User: The target is a Mesorhizobium protein containing an AsnC/Lrp transcription regulator ligand-binding domain.

Target sequence: MDDLDRSVDPTSLGKSLTVVVTVELDREHLDVLSAFKRAMQAAKEVTQCYMVTGDADFVLILAIEDLDAFDVFVKTKLFTDPSVRKFKSMITLDRVKTEPRITE

Starting minibinder: PSAKEAVEILKKDRSPEVLKEAAREILKIALKHEKEAEKVLGGKDSFDLLKQVVKKAEELADGKEKEYEDAYKEGYGNALIEFAKKLAKIEQ

This is the structural model for those sequences.
């Protein structure tokens, strides 16, 4: 009975959900982008945040414990931001490949 | 109602009550064939996620998170469709 090595990452043992979120902002205010970037940089749930081309402005990759924790993130980090025009969530079902953790 | 029928319903209607009904039927199929369902869903974590999505669909239909309904129903519906597609392989 070997101790599991939990120092590998915060999602060790498969207990964390990954949710992909696309966000559209009201782009008429230039300071809106900077404020949103800072908020996402500070949010511990957000593991990756990309400003993208296309219909959305940002793509977020979240690591959260469960869907109740996702609800809390949405209420406290997205719906409280009046510049967020809309967002869509995509619950991940299978982690087919990720690269960032392998290069450690 | 079969897993394949649940997929077709969810492609057309994501209202909270439809989500709840489809979610319950999908879970019923998974529980009826638990070992095989765990395998085709991709493991115990995927089976637990199905249970979480069912719970959230029920909460949405009960009026919880009503102000966020539109933002949530697409994600829950898409997850349920994918679960149902996998479970359809059991129901041949």
């Amino acid at each position: 009975m070997d101790d599991l090595d939990r120092s590998v990452d915060p999602t060790s043992l498969g207990k964390s959900l990954t949710v992909v979120v696309t966000v559209e902002l009201d782009r008429e205010h230039l300071d809106v982008l900077s404020a949103f970037k800072r908020a996402m940089q500070a949010a511990k749930e957000v593991t990756q945040c990309y400003m993208v081309t296309g219909d959305a402005d940002f793509v977020l990759i979240l690591a959260i414990e469960d869907l109740d924790a996702f609800d809390v993130f949405v209420k406290t980090k997205l719906f409280t931001d009046p510049s967020v025009r809309k967002f869509k969530s995509m619950i991940t079902l299978d982690r087919v490949k990720t690269e960032p953790r392998i290069t450690e | 109602p079969s897993a394949k029928e649940a997929v077709e319903i969810l492609k057309k209607d994501r209202s909270p009550e439809v989500l709840k009904e489809a979610a319950r039927e999908i879970l019923k199929i998974a529980l009826k064939h638990e070992k095989e369902a765990e395998k085709v869903l991709g493991g115990k974590d995927s089976f637990d996620l199905l249970k979480q999505v069912v719970k959230k669909a029920e909460e949405l239909a009960d009026g919880k998170e009503k102000e966020y309904e539109d933002a949530y129903k697409e994600g829950y519906g898409n997850a349920l469709i994918e679960f149902a597609k996998k479970l359809a392989k059991i129901e041949q």

All structures and changes in binding here are predictions, not measurements.

If I introduce Gln52Tyr and Lys56Arg into the binder, what happens to binding?

Reply: Predicted binding falls sharply, so the starting design remains the reference. Binder Gln52 rests against target Asp66 and Leu67 and hydrogen-bonds to the Leu67 backbone, while Lys56 forms salt bridges with target Asp68 and Asp71. The variant cannot be placed reliably, leaving its contacts unknown.

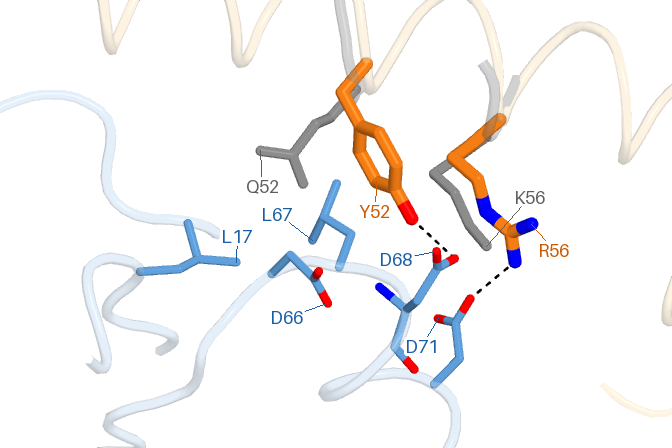
Gln52Tyr and Lys56Arg near target Asp66, Leu67, Asp68 and Asp71, with old side chains gray, new ones orange and target residues blue. Dashes in these pictures mark polar contacts in a single prediction; the text counts only contacts that most of the models share.

User: Should Gln52Leu and Glu65Gln go into affinity maturation?

Reply: No; they are predicted to undermine binding severely. Leucine cannot make glutamine's side-chain hydrogen bond, and a neutral Gln65 cannot keep Glu65's salt bridge with target Lys75. Either might matter, but there is no trustworthy model of this complex.

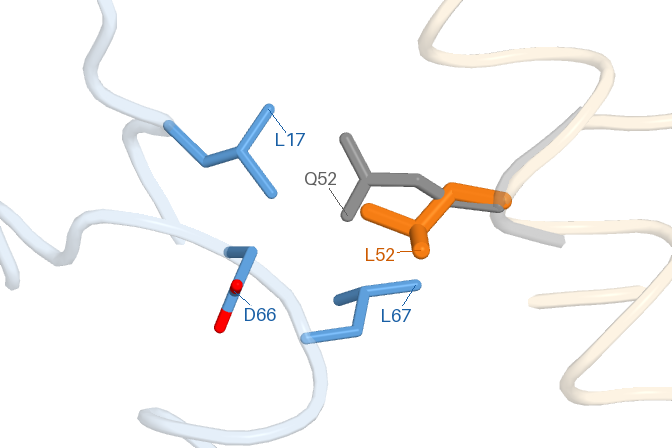
Gln52Leu beside target Leu17, Asp66 and Leu67.

User: Would swapping the reference for the Tyr68Phe, Glu82Leu variant improve our hit?

Reply: No, it is predicted to be a lateral change, and the reference stays. In the binder's loop, Phe68 keeps tyrosine's contacts with target Lys75 and Phe79 and adds Val74. Leu82 lies against target Leu93, as the glutamate does.

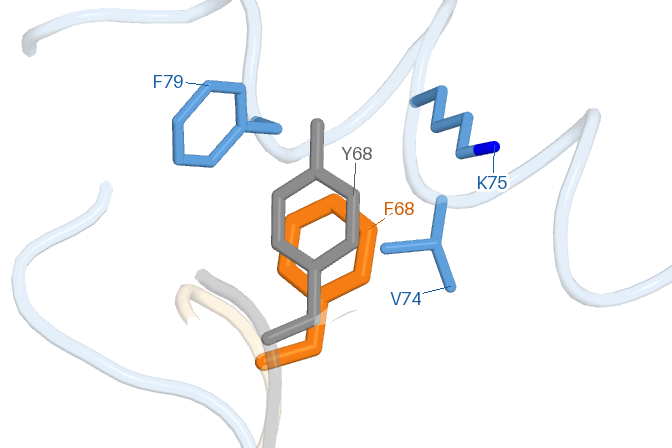
Tyr68Phe with target Val74, Lys75 and Phe79.

User: What verdict would you give Lys56Tyr with Gly75Met?

Reply: Neutral; computed binding is flat, so neither is kept. Tyr56 trades lysine's salt bridges for a hydrogen bond to target Asp68 and packing on Asp71. On binder helix 5, Met75 reaches target Phe70, Ser89 and Ile91, where glycine makes little contact. A gain may be cancelling a loss.

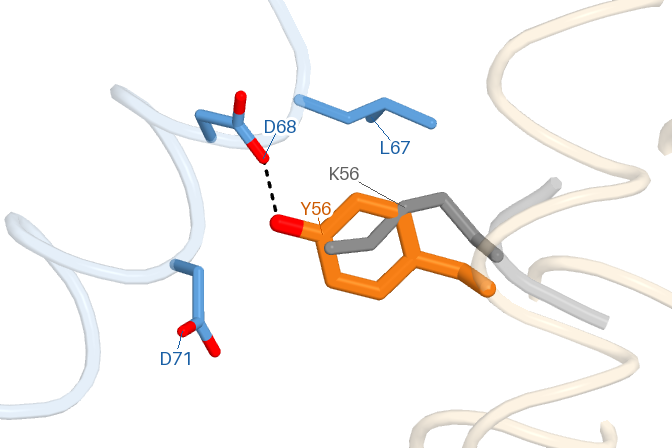
Lys56Tyr with target Leu67, Asp68 and Asp71.

User: What happens if I introduce Ser46Asn and Glu65Tyr?

Reply: Predicted binding increases, and this becomes the reference. Ser46 only grazes target Leu93, whereas Asn46 packs against it and hydrogen-bonds to its backbone. Tyr65 gives up the salt bridge to target Lys75, but replaces a like-charge encounter with Asp71 by a hydrogen bond and packing. Either mutation could be responsible.

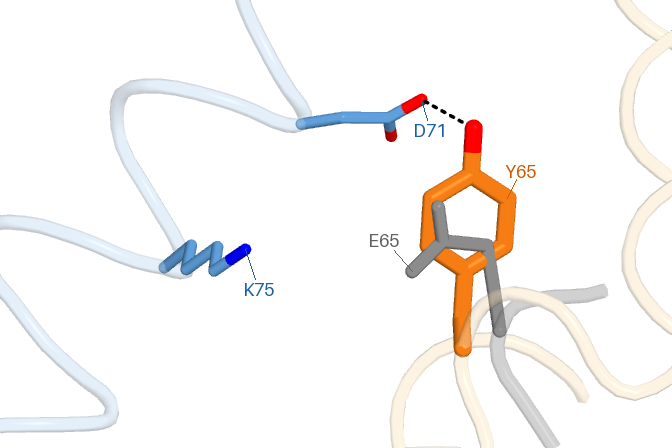
Glu65Tyr beside target Asp71 and Lys75.

User: Should Tyr65Gln and Gly75Met go forward?

Reply: Yes; they are predicted to boost binding, and both join Asn46 in the reference. Gln65 still touches target Asp71, without tyrosine's hydrogen bond. Met75 again spans target Phe70, Ser89 and Ile91, this time with binder Lys56 intact. Its flexible, nonpolar chain plausibly fills space that glycine leaves empty, though this step does not isolate it.

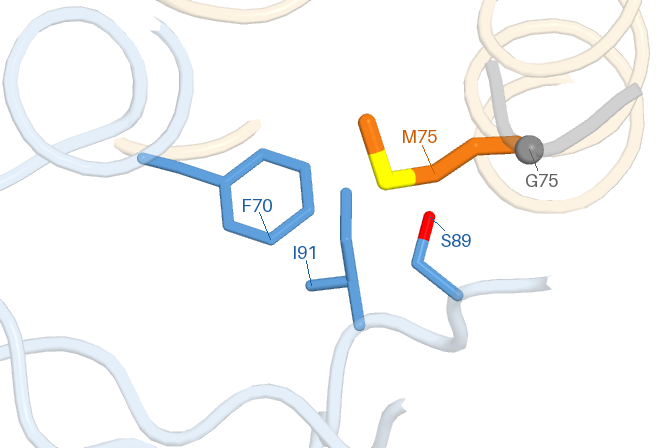
Gly75Met with target Phe70, Ser89 and Ile91.

User: Would the Asp45Thr, Ala71Ile variant improve on the reference?

Reply: No, modelled binding is about the same, so neither is adopted. Neither side chain at binder position 45 holds a steady contact. Ile71 meets target Phe87 just as alanine does, so the extra bulk finds no new partner.

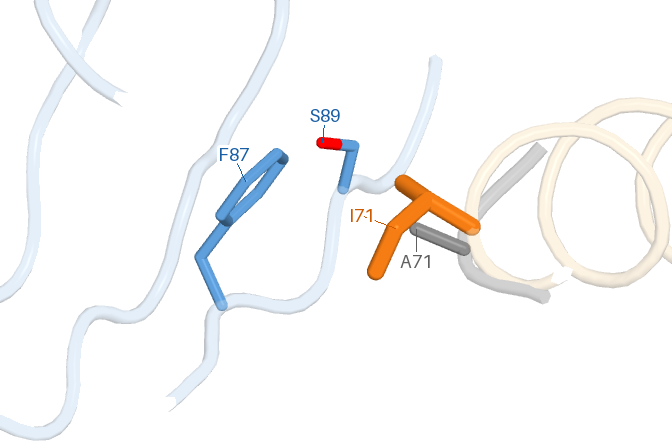
Ala71Ile near target Phe87 and Ser89.

User: What is your verdict on Val53Thr with Ala79Tyr?

Reply: Unfavourable; predicted binding goes down. Unlike alanine, Tyr79 hydrogen-bonds to target Ser89 and packs against Ile91, while Thr53, like valine, hardly reaches the target. Elsewhere, binder Gln52 loses target Asp66, and binder Ala71 shifts from target Phe87 to Phe79. Accommodating the ring may disturb its neighbours, or polar threonine may suit the helix less well.

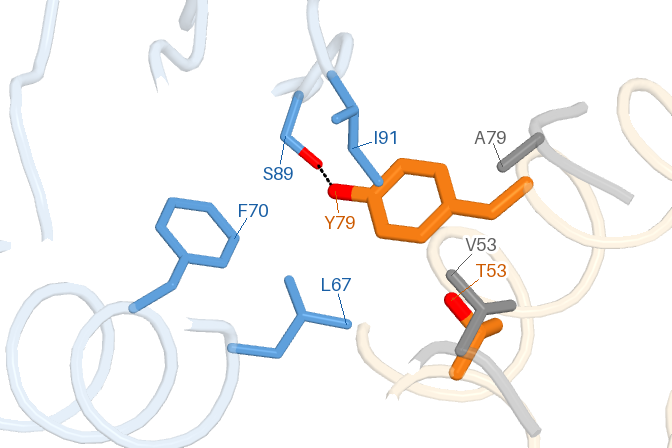
Ala79Tyr and Val53Thr with target Leu67, Phe70, Ser89 and Ile91.

User: If I introduce Lys55Arg and Lys56Tyr, how does binding respond?

Reply: It is predicted to drop steeply. Arg55 gains a salt bridge with target Asp68, which Lys55 only brushes, but Tyr56 exchanges its own position's salt bridge for a hydrogen bond. This fits the idea that Met75 masks a cost of Lys56Tyr in their earlier pairing, and suggests that a charge next door is no substitute.

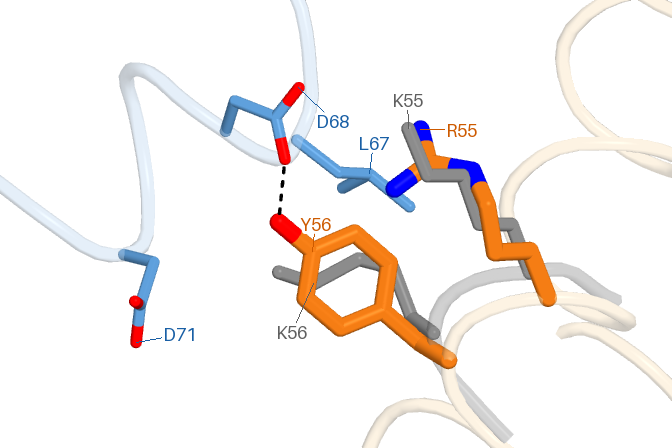
Lys56Tyr and Lys55Arg near target Leu67, Asp68 and Asp71.

User: Do Gln52Ile and Glu74Arg belong in affinity maturation?

Reply: No; computed binding is far weaker. Ile52 still touches target Leu67 but loses the backbone hydrogen bond and the Asp66 contact. Binder position 74 stays marginal, with arginine just skimming target Phe87 and Lys88, so losing glutamine is the likelier cause.

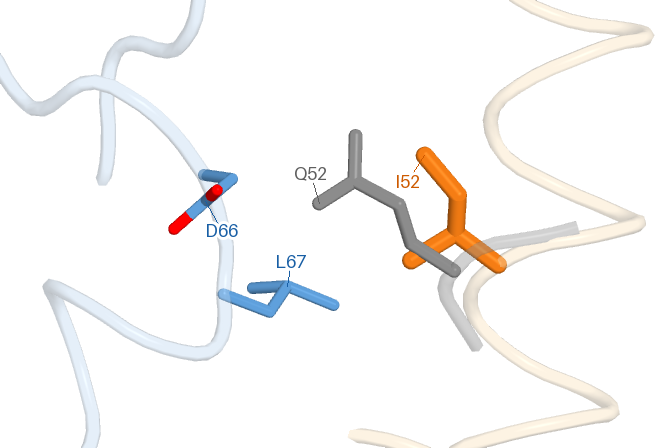
Gln52Ile beside target Asp66 and Leu67.

User: Would switching to Asn46Asp and Met75Gly improve our hit?

Reply: No, that is a large predicted setback. Asp46 lacks asparagine's hydrogen-bond donor and loses the bond to the target's Leu93 backbone. Gly75 gives up methionine's packing against target Phe70, Ser89 and Ile91. New hydrogen bonds from the binder's Ala71 backbone to target Ser89 apparently cannot compensate.

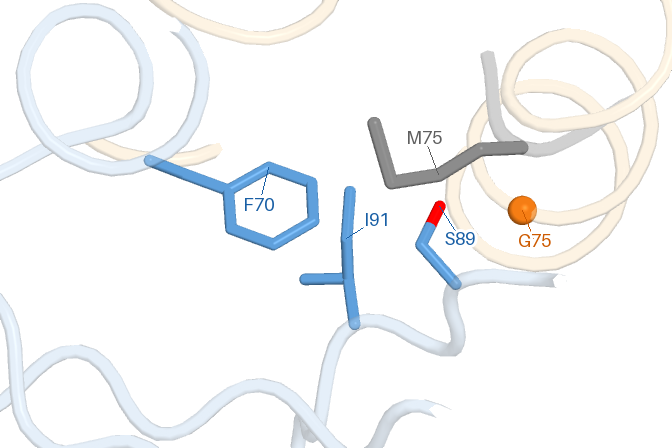
Met75Gly with target Phe70, Ser89 and Ile91.

User: How would you judge Gln52Asn with Tyr72Trp?

Reply: Unfavourable; modelled binding declines. The shorter Asn52 keeps the hydrogen bond to target Leu67 but no longer reaches Asp66. Trp72 covers target Phe70, Asp71 and Val74, yet loses tyrosine's hydrogen bond to Asp71. Well-placed polar groups may matter more here than a larger ring.

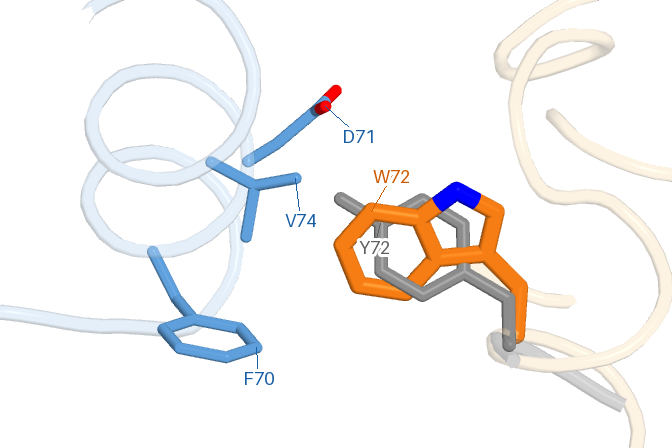
Tyr72Trp with target Phe70, Asp71 and Val74.

User: What happens with Lys56Asn and Glu74Lys?

Reply: Predicted binding decreases greatly. Asn56 remains against target Leu67 but cannot form the salt bridge to Asp68. Lys74 has no stable contact, where glutamate lightly touches target Lys88. The result again suggests that this acidic patch favours a positive charge at binder position 56.

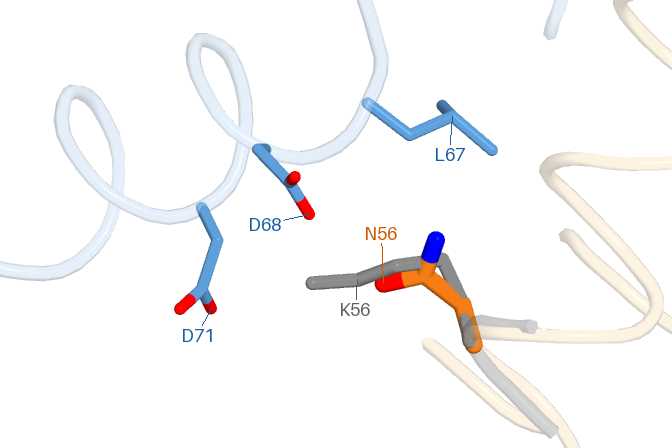
Lys56Asn near target Leu67, Asp68 and Asp71.

User: Should Met75Arg and Tyr76Phe be carried forward?

Reply: No; they are expected to weaken binding. Arg75 retains contact with target Phe70 and Ile91 and hydrogen-bonds to Ser89, while Phe76 sits more fully on target Leu67 than tyrosine does. However, binder Ala71 and Tyr72 lose target Phe87 and Phe70, respectively. Placing a charge in this largely nonpolar patch may also be costly.

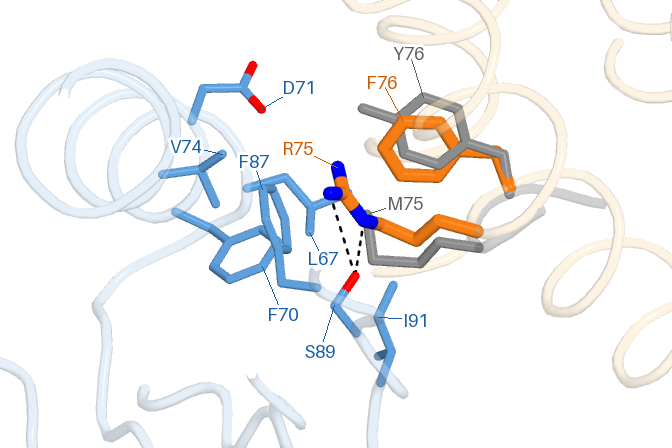
Met75Arg and Tyr76Phe with target Leu67, Phe70, Ser89 and Ile91.

User: Would the Leu49Tyr, Tyr68Phe variant make a better reference?

Reply: No, it is a major setback in predicted binding. Tyr49 touches target Leu17, Leu67 and Ile91 just as leucine does, and Phe68 loses target Val74. These contacts hardly explain so large a drop. Since Tyr68Phe appears tolerated in its earlier pairing, I suspect the bulkier, more polar Tyr49.

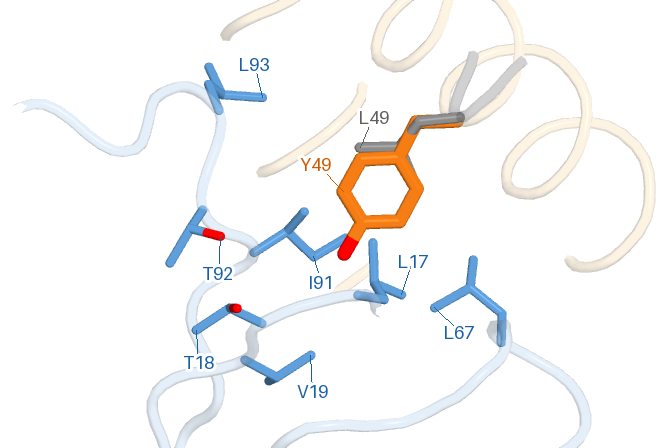
Leu49Tyr among target Leu17, Leu67, Ile91 and Leu93.

User: What verdict do Gln52Leu and Glu82Ile get?

Reply: Unfavourable; computed binding goes down. Leu52 touches target Leu67 without glutamine's hydrogen bond or Asp66 contact, and nearby binder Leu49 loses target Leu17 and Leu67. Ile82 preserves the contact with target Leu93, which points toward position 52 as the problem.

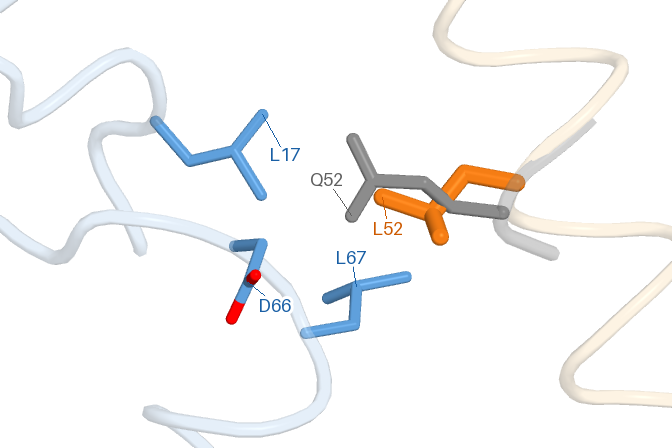
Gln52Leu near target Leu17, Asp66 and Leu67.

User: Suppose I introduce Asp45Gln and Glu67Pro. What happens to binding?

Reply: It is predicted to increase, making this the new reference. Gln45 just reaches target Lys15 and Ser16, where aspartate has no steady partner, and Pro67 keeps glutamate's contact with target Phe79. The surrounding binder loop changes partners: Lys66 gains a salt bridge to target Asp71 as Gln65 leaves it, and Tyr68 exchanges target Lys75 for Phe87. Proline may steady a useful loop shape, and shedding negative charge may suit this acidic site, but the effects cannot be separated.

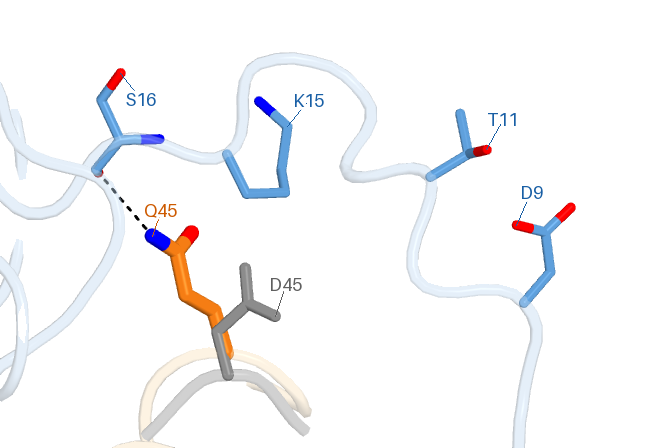
Asp45Gln near target Asp9, Thr11, Lys15 and Ser16.

User: Should Leu49Glu and Pro67Asp go into affinity maturation?

Reply: No; they are predicted to undermine binding badly. Glu49 keeps target Leu17 but loses Leu67 and Ile91, consistent with a charge fitting poorly among hydrocarbon side chains. Asp67 still touches target Phe79, but binder Lys66 loses its salt bridge to target Asp71.

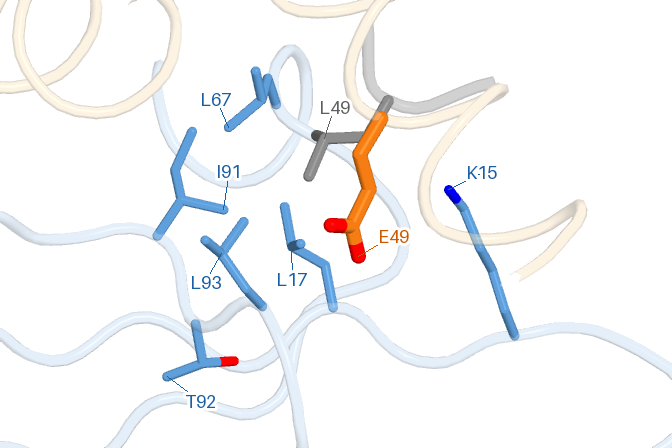
Leu49Glu with target Leu17, Leu67 and Ile91.

User: Would replacing the reference with the Asn46Glu, Leu49Val variant help?

Reply: No, it is a predicted setback. Glu46 loses the hydrogen bond to the target's Leu93 backbone. Val49 is nonpolar but apparently too short, only grazing target Leu17 and Ile91 and missing Leu67. The binder's Lys66 salt bridge also disappears.

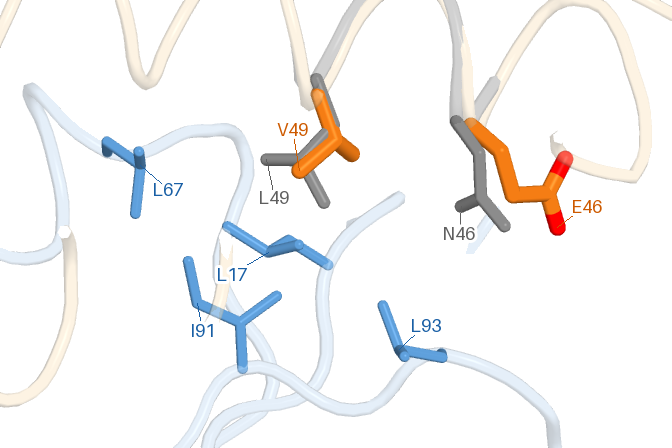
Leu49Val and Asn46Glu with target Leu17, Leu67, Ile91 and Leu93.

User: Which design is best overall?

Reply: The one carrying Asp45Gln, Ser46Asn, Glu65Gln, Glu67Pro and Gly75Met. It is predicted to bind far better than the start, with a confidently modelled interface.

Its sequence: PSAKEAVEILKKDRSPEVLKEAAREILKIALKHEKEAEKVLGGKQNFDLLKQVVKKAEELADGKQKPYEDAYKEMYGNALIEFAKKLAKIEQ

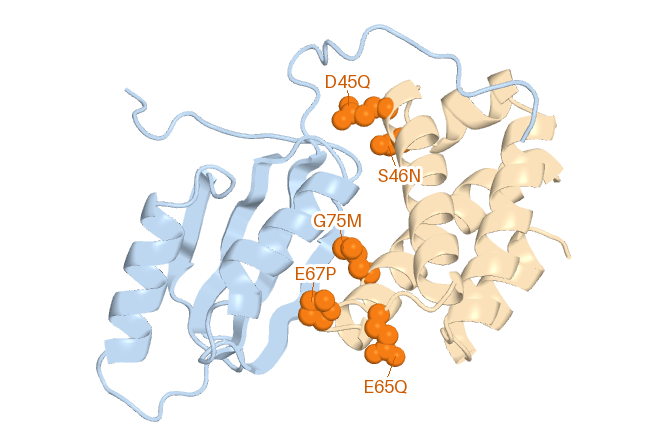
The whole final complex, with the target pale blue, the binder pale orange and side chains that differ from the start as orange spheres.

User: What does this target want from a binder?

Reply: Along binder helix 4, the predictions favour amides that hydrogen-bond to the target backbone: Asn46 to Leu93, and Gln52 to Leu67. They also favour leucine at 49 against target Leu17, Leu67 and Ile91, and a positive lysine at 56 facing target Asp68 and Asp71.

In the binder's loop, the preferred arrangement has Lys66 paired with target Asp71, and Pro67 and Tyr68 against target Phe79. On helix 5, it has Tyr72 combining ring packing with a hydrogen bond to target Asp71, and a long, nonpolar Met75 across target Phe70, Ser89 and Ile91. Binder positions 71 and 82 appear more tolerant.

The predictions argue against acids at binder position 46, a charged, shorter or aromatic residue at 49, replacing Gln52, removing the charge at 56, and glycine or arginine at 75. Because every step pairs mutations, these preferences are inferences, best supported where different substitutions agree.